Target, a DUF2922 domain-containing protein from Eubacteriales: MAKSLIMVFQNEAGKNVSISIPNVKDEITENDVKVVMQNIIEKNIFTSTGGDLITIMSAQVVNRDVQELSVR

Starting design, a 92-residue minibinder: MIKVKEFKEEKLFLLDKKNLEEGVSLKGEYLKALILFFDKKGGEYVVKLEFFNKGNPEKRQSFEKKAKDEKEAFKIVEDYIEILKLFIEEFQ

Here is the predicted structure of the unmutated complex.
Amino acid sequence: MAKSLIMVFQNEAGKNVSISIPNVKDEITENDVKVVMQNIIEKNIFTSTGGDLITIMSAQVVNRDVQELSVR
Amino acid sequence: MIKVKEFKEEKLFLLDKKNLEEGVSLKGEYLKALILFFDKKGGEYVVKLEFFNKGNPEKRQSFEKKAKDEKEAFKIVEDYIEILKLFIEEFQ
């Protein structure tokens, strides 16, 4: 089952910026994600056109299933 | 899972300006990352990170940070590598 982690931050201009991790394992915890997101802000190395990432907004795990339809 | 020897080899490339022009590659099972380090005229350096899902290489996540000298640029590269390791170790 292919799951992605989407971590959402807000930059200095007030715009949301996402960092996505593909194929995450089933056993990630909310605390693990929070710690990594805090580390990202503290290191301040993911700069955007709207400035530095300053606020944690949300994190979500997305599971995407694809069903191909026969249209030919 | 990323093997330590790949990570150490990429760090040695970062210390060599010739190898930095080719970039630093970090590979997990599903994630590929490329860190590029530039020496621009006028004494300004730019460190650029690109990473993407190996299954969808056309959708890339891109970040960059300017540095005033090589020492600061190298620190930025180390911080990118540390965070990318966390992505793979903690989430994959």
């Amino acid at each position: 089952m292919a799951k992605s982690l989407i971590m959402v931050f807000q930059n200095e201009a007030g715009k949301n910026v996402s960092i996505s991790i593909p194929n995450v394992k089933d056993e990630i915890t909310e605390n693990d994600v929070k710690v990594v997101m805090q580390n990202i802000i503290e290191k301040n190395i993911f700069t955007s056109t709207g400035g530095d990432l300053i606020t944690i907004m949300s994190a979500q795990v997305v599971n995407r299933d694809v069903q191909e339809l026969s249209v030919r | 899972m990323i093997k330590v020897k790949e990570f150490k080899e990429e760090k040695l490339f970062l210390l060599d300006k010739k190898n930095l022009e080719e970039g630093v590659s970090l590979k997990g099972e599903y994630l590929k990352a490329l860190i590029l380090f530039f020496d621009k005229k006028g004494g300004e350096y730019v460190v650029k990170l690109e990473f993407f899902n190996k299954g969808n290489p056309e959708k890339r996540q891109s970040f960059e940070k300017k540095a005033k000298d090589e020492k600061e640029a190298f620190k930025i590269v180390e911080d990118y590598i540390e965070i990318l390791k966390l992505f793979i170790e903690e989430f994959q």

The site spans the target's strand from V17 to P22, a helical face from D32 to K43, and loop residues including N23, K25, I45 and F46. The binder meets it mainly with strands 2 to 4 and helix 2. All structures and binding changes here are computed, and none is confirmed by measurement. Replacements are always in the binder, and each step starts from the best design so far, the parent sequence.

Q: What happens with F63M in strand 4, plus E90D and F91Y in helix 2?

A: The predicted loss is large, and no reliable pose emerges. In the parent sequence, F63 rests on target V17, I19 and F46, E90 hydrogen-bonds through its backbone to target K25, and F91 nestles among target L5, I21, V24, I28, V33 and V36. A hydroxyl may suit that greasy pocket poorly, but any of the three could be responsible.

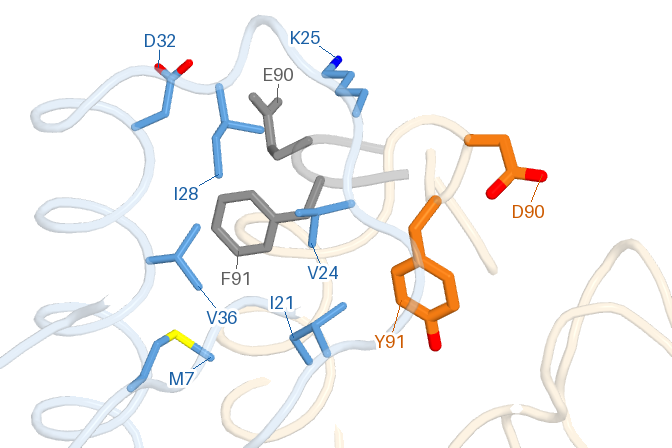
F91Y and E90D on the earlier pose near target I21, K25 and V36, with old side chains gray, new ones orange and target residues blue. In every panel, a dashed line is a polar contact in that particular model; the text follows the consensus of the predictions, so the two can differ.

Q: How do E64Q in strand 4 and I83L in helix 2 fare?

A: Computed binding goes down. Q64 gains a backbone hydrogen bond with target T47. However, I83 touches target N39, I40, K43 and F46, while L83 keeps only I40 and F46. Leucine branches farther from the backbone and may fit less snugly.

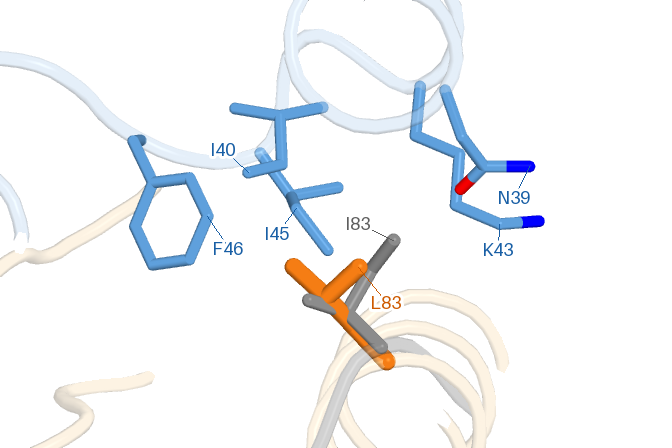
I83L among target N39, I40, K43 and F46.

Q: What about the loop replacements V4L and Y30S, together with E64Q?

A: They are predicted to be tolerated, with little change, and are not kept. Position 4 makes no lasting contact, S30 still touches target N23 and adds a hydrogen bond, and Q64 only grazes the target. Seeing E64Q here without a loss points toward I83L as the previous step's problem.

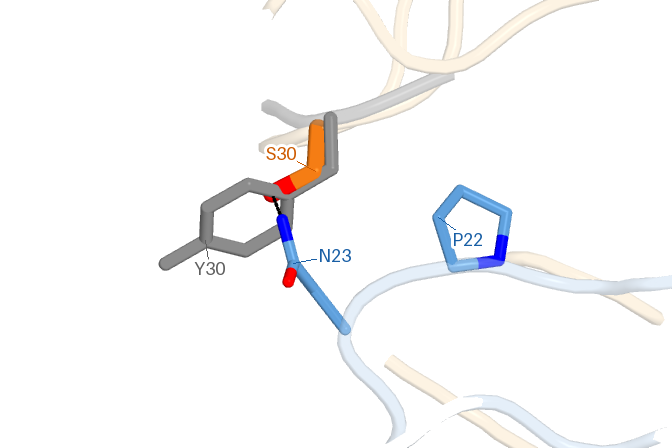
Y30S beside target P22 and N23.

Q: What follows from L31F in strand 2, F51W in strand 3 and D79N in helix 2?

A: The modelled interface deteriorates. W51 reaches beyond target I19 to I21 and F46 and hydrogen-bonds to the S20 backbone. But F31 nearly loses target P22, neutral N79 gives up the salt bridge to target K43, and binder Q92 leaves target I21. These losses may outweigh the larger ring's gains.

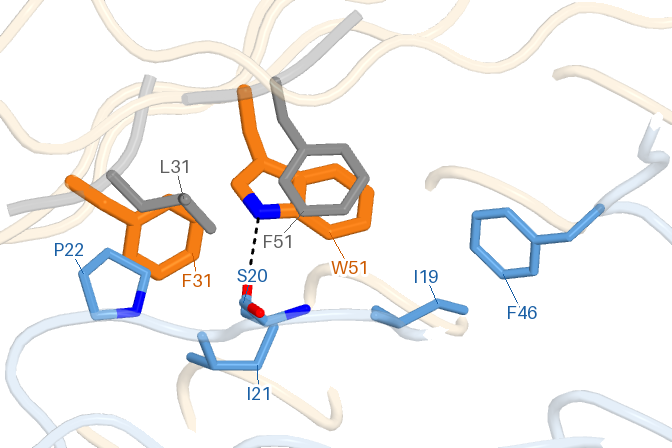
F51W and L31F with target I19, S20, I21, P22 and F46.

Q: Where do E64L, Y80M and F91M leave the design?

A: It scores about level with the parent sequence, which stays. Position 64 still just brushes target T47. In helix 2, M80 keeps target I45 but loses F46 and the hydrogen bond to the I45 backbone. M91 holds target I21, I28, V33 and V36, so a flexible nonpolar chain seems able to stand in for the ring. Binder E90 also no longer lies near the like-charged target D32, perhaps offsetting the losses.

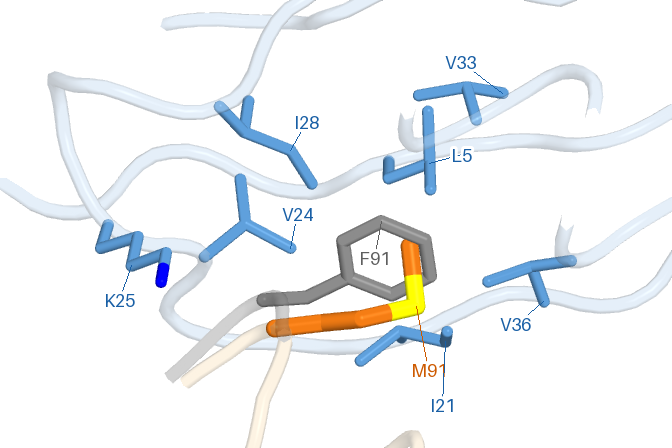
F91M among target I21, I28, V33 and V36.

Q: And F63M with E64R and Y80E?

A: Computed binding falls sharply, leaving no trustworthy pose. Both rings that lie against target F46 are gone, and Y80E puts a charge where tyrosine covered target I45, a plausible cost. Position 64 had little contact to lose.

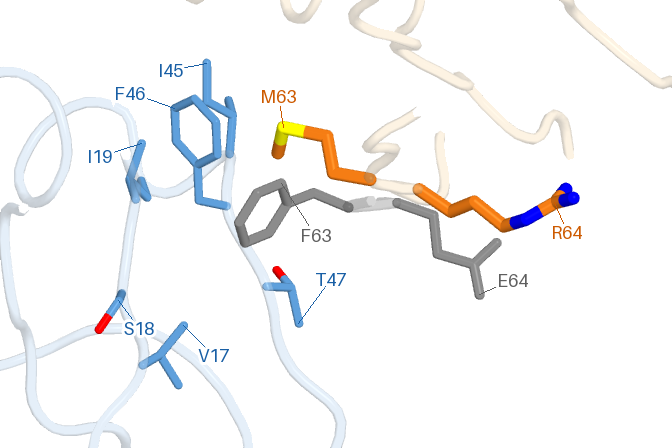
F63M and E64R on the earlier pose, near target V17, I19, F46 and T47.

Q: What do L49I and N53D, both in strand 3, bring?

A: A predicted gain, and this becomes the parent sequence. I49 touches target F46 less than leucine did, and D53 sits against target P22 just as asparagine did. The contacts do not explain the gain.

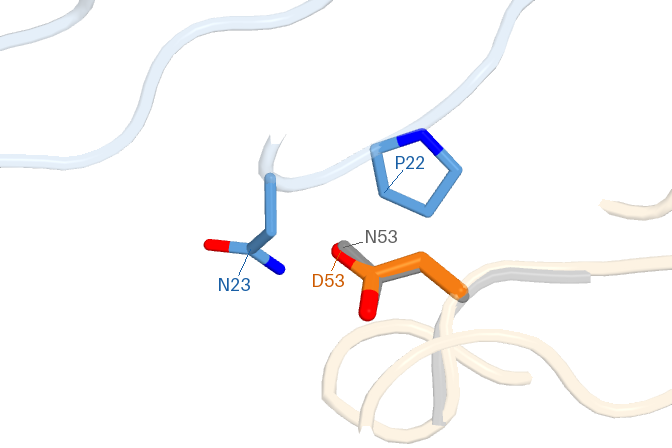
N53D next to target P22 and N23.

Q: How does the design respond to Y30A, with F74D and K85L in helix 2?

A: It scores far below the parent sequence. The pose shifts, A30 loses target N23, and binder L31, Q61 and F63 lose packing along the target strand, although F51 gains neighbours. L85 merely grazes target K25. Position 74 has no steady target contact, so aspartate there may disturb the binder's own fold.

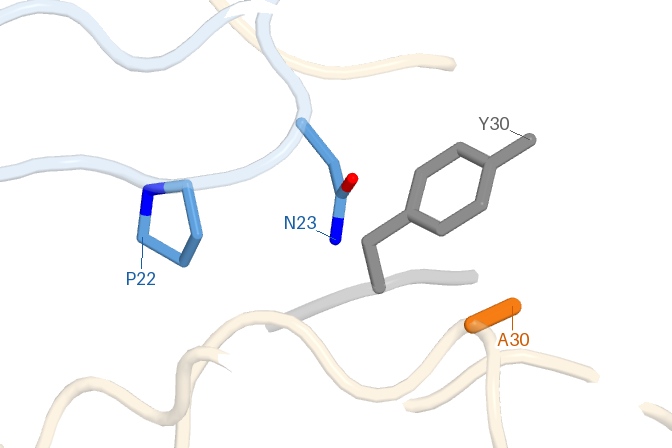
Y30A near target P22 and N23.

Q: What comes of F91N and Q92N at the C-terminus?

A: The modelled interface deteriorates badly, and the binder shifts. F91 filled the hydrophobic pocket, while Q92 touched target I21 and hydrogen-bonded to the P22 backbone. Neither asparagine holds the target. Small polar side chains probably cannot anchor this end.

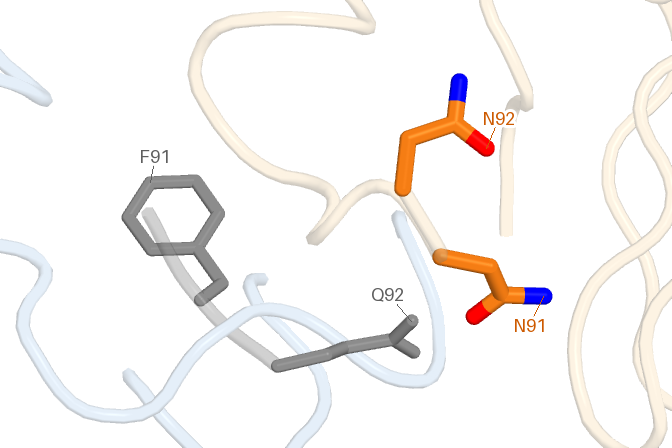
F91N and Q92N, with the old binder laid onto the new pose and no target residue close enough to draw.

Q: Suppose Y30A is paired with Q61E in strand 4?

A: The pair is predicted to be damaging. A30 still touches target N23, and E61 keeps the hydrogen bond to the target S20 backbone while adding another to S20 and packing against I19. The contacts leave this loss unexplained.

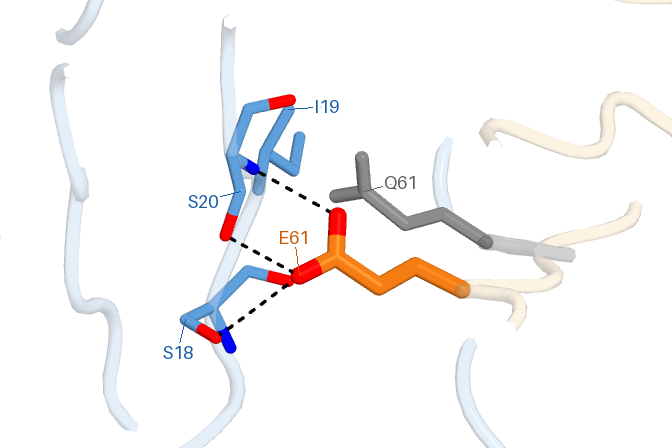
Q61E by target S18, I19 and S20.

Q: What is the effect of K65M in strand 4, E82M in helix 2 and Q92F at the tail?

A: A large predicted loss, with no dependable pose. In the parent sequence, K65 forms a salt bridge with target D52 and hydrogen-bonds to the N44 backbone, E82 pairs with target K43, and Q92 bonds to the target P22 backbone. Nonpolar side chains cannot supply such pairings, which may explain the result.

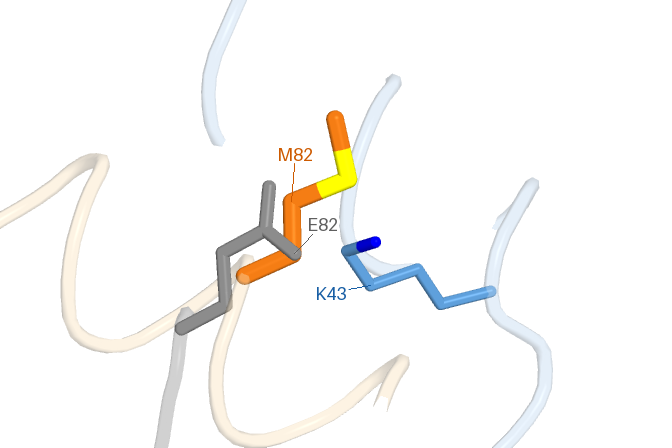
E82M on the earlier pose, beside target K43.

Q: How about K27I in strand 1, with K32V and K41G in strand 2?

A: Computed binding goes up, and all three enter the parent sequence. None has steady target contact before or after, though binder K65 gains packing against target N44. Isoleucine and valine favor strands, so the benefit may come through the fold or the reduced positive charge.

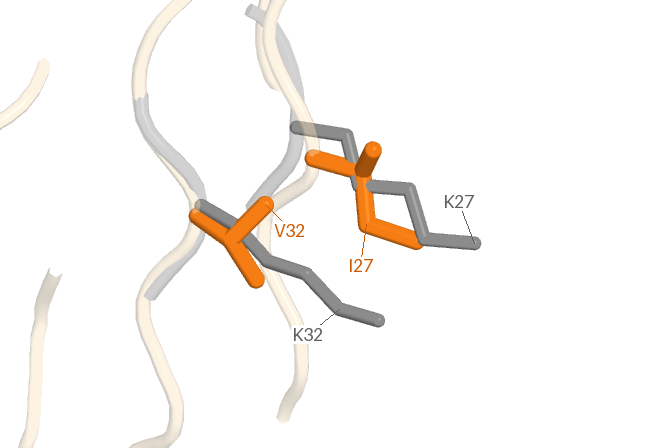
K27I and K32V, with no target residue close enough to draw.

Q: What do we get from L31G, F63Y and K65I?

A: The variant scores far below the parent sequence and has no credible pose. Glycine removes the side chain touching target P22, tyrosine brings a hydroxyl toward target V17, I19 and F46, and isoleucine cannot pair with target D52. Each could contribute.

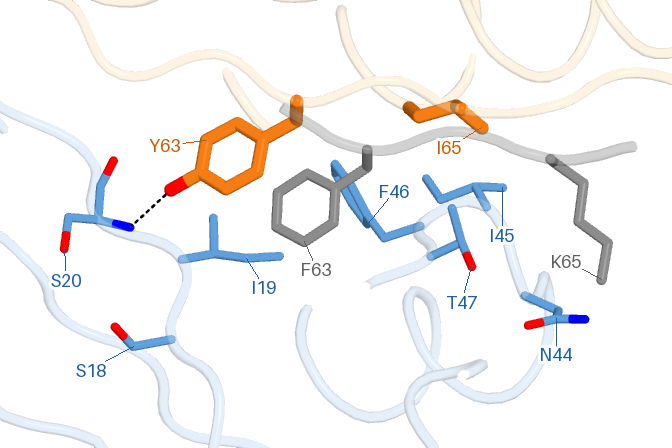
F63Y and K65I near target I19, N44, I45 and F46.

Q: What if F91Y is combined with E64D?

A: The pair is predicted to be severely damaging. The pose shifts and Y91 leaves the pocket, while D64 retains a hydrogen bond to target T47. Both variants carrying F91Y do badly, which suggests that the pocket rejects the hydroxyl, though neither isolates it.

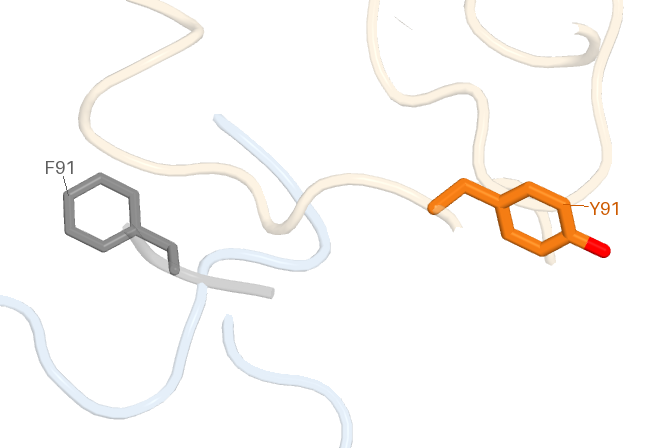
F91Y, with the old binder laid onto the new pose and no target residue close enough to draw.

Q: How do K65M, I83V and Q92P turn out?

A: Computed binding drops steeply, and no pose is convincing. M65 lacks the charge for target D52, V83 offers less bulk to target I40 and F46, and proline cannot donate a hydrogen bond to target P22. Their shares cannot be separated.

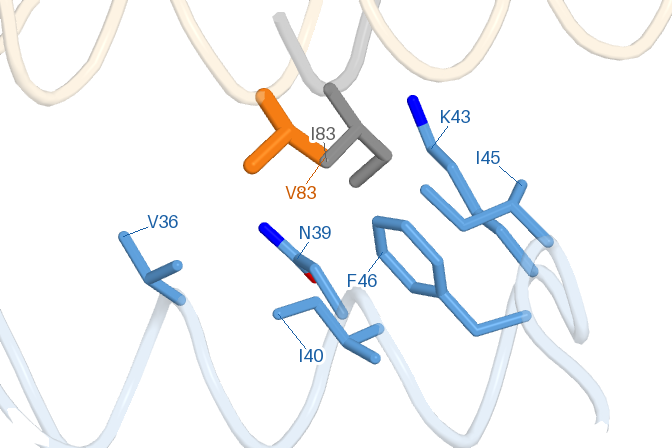
I83V on the earlier site, among target N39, I40, K43 and F46.

Q: What results from Y30E, E64D and I83L?

A: The predicted loss is large. E30 adds a hydrogen bond to target N23, but D64 loses its backbone bond with target T47, and binder K65 loses its salt bridge to target D52. L83 picks up target I45 yet again lets go of N39 and K43, supporting the inference that isoleucine fits better.

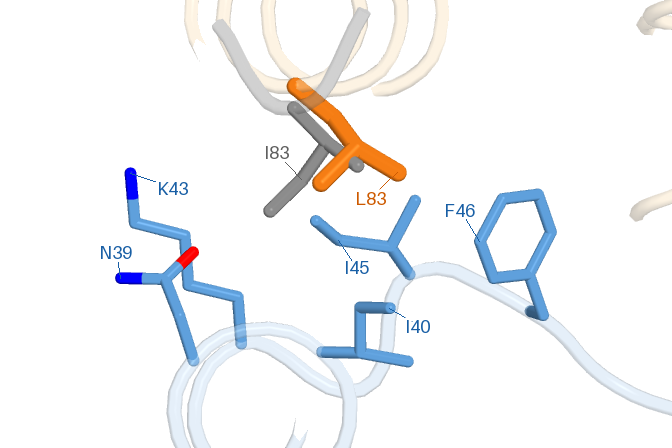
I83L with target N39, I40, K43, I45 and F46.

The best design carries K27I, K32V, K41G, L49I and N53D, and scores far above the start, with a confidently predicted interface.

Final sequence: MIKVKEFKEEKLFLLDKKNLEEGVSLIGEYLVALILFFDKGGGEYVVKIEFFDKGNPEKRQSFEKKAKDEKEAFKIVEDYIEILKLFIEEFQ

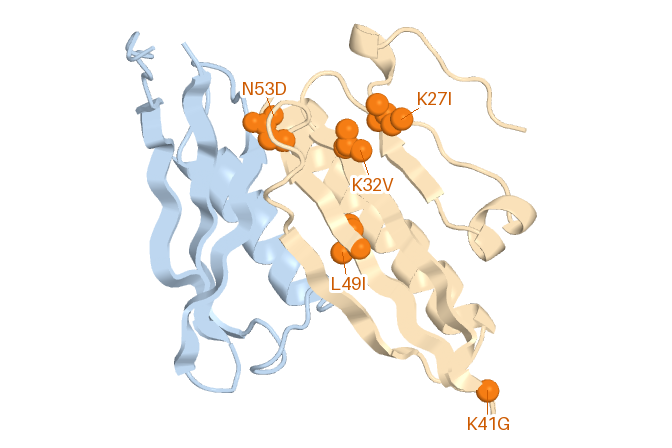
The final complex, with the target pale blue, the binder pale orange and side chains that differ from the start as orange spheres.

The predictions favor a hydrophobic centre on the binder: F91, or possibly methionine, in the pocket around target I21, I28 and V36; I83 against target I40 and F46; and F63 over target V17, I19 and F46. F87, never varied, lies on target M7, I19 and I40. Around this centre they favor keeping binder K65 for target D52, D79 and E82 for target K43, and Q61, Y80 and Q92 for hydrogen bonds to the target backbone, although Y80 appears replaceable by methionine.

They disfavor polar groups at binder 63 and 91, leucine or valine at 83, and nonpolar residues at 65, with the caution that all were tested alongside other replacements. Extra hydrogen bonds do not ensure a predicted gain, and the gains seen here come from conservative replacements at the rim and changes away from the target, with the centre left intact.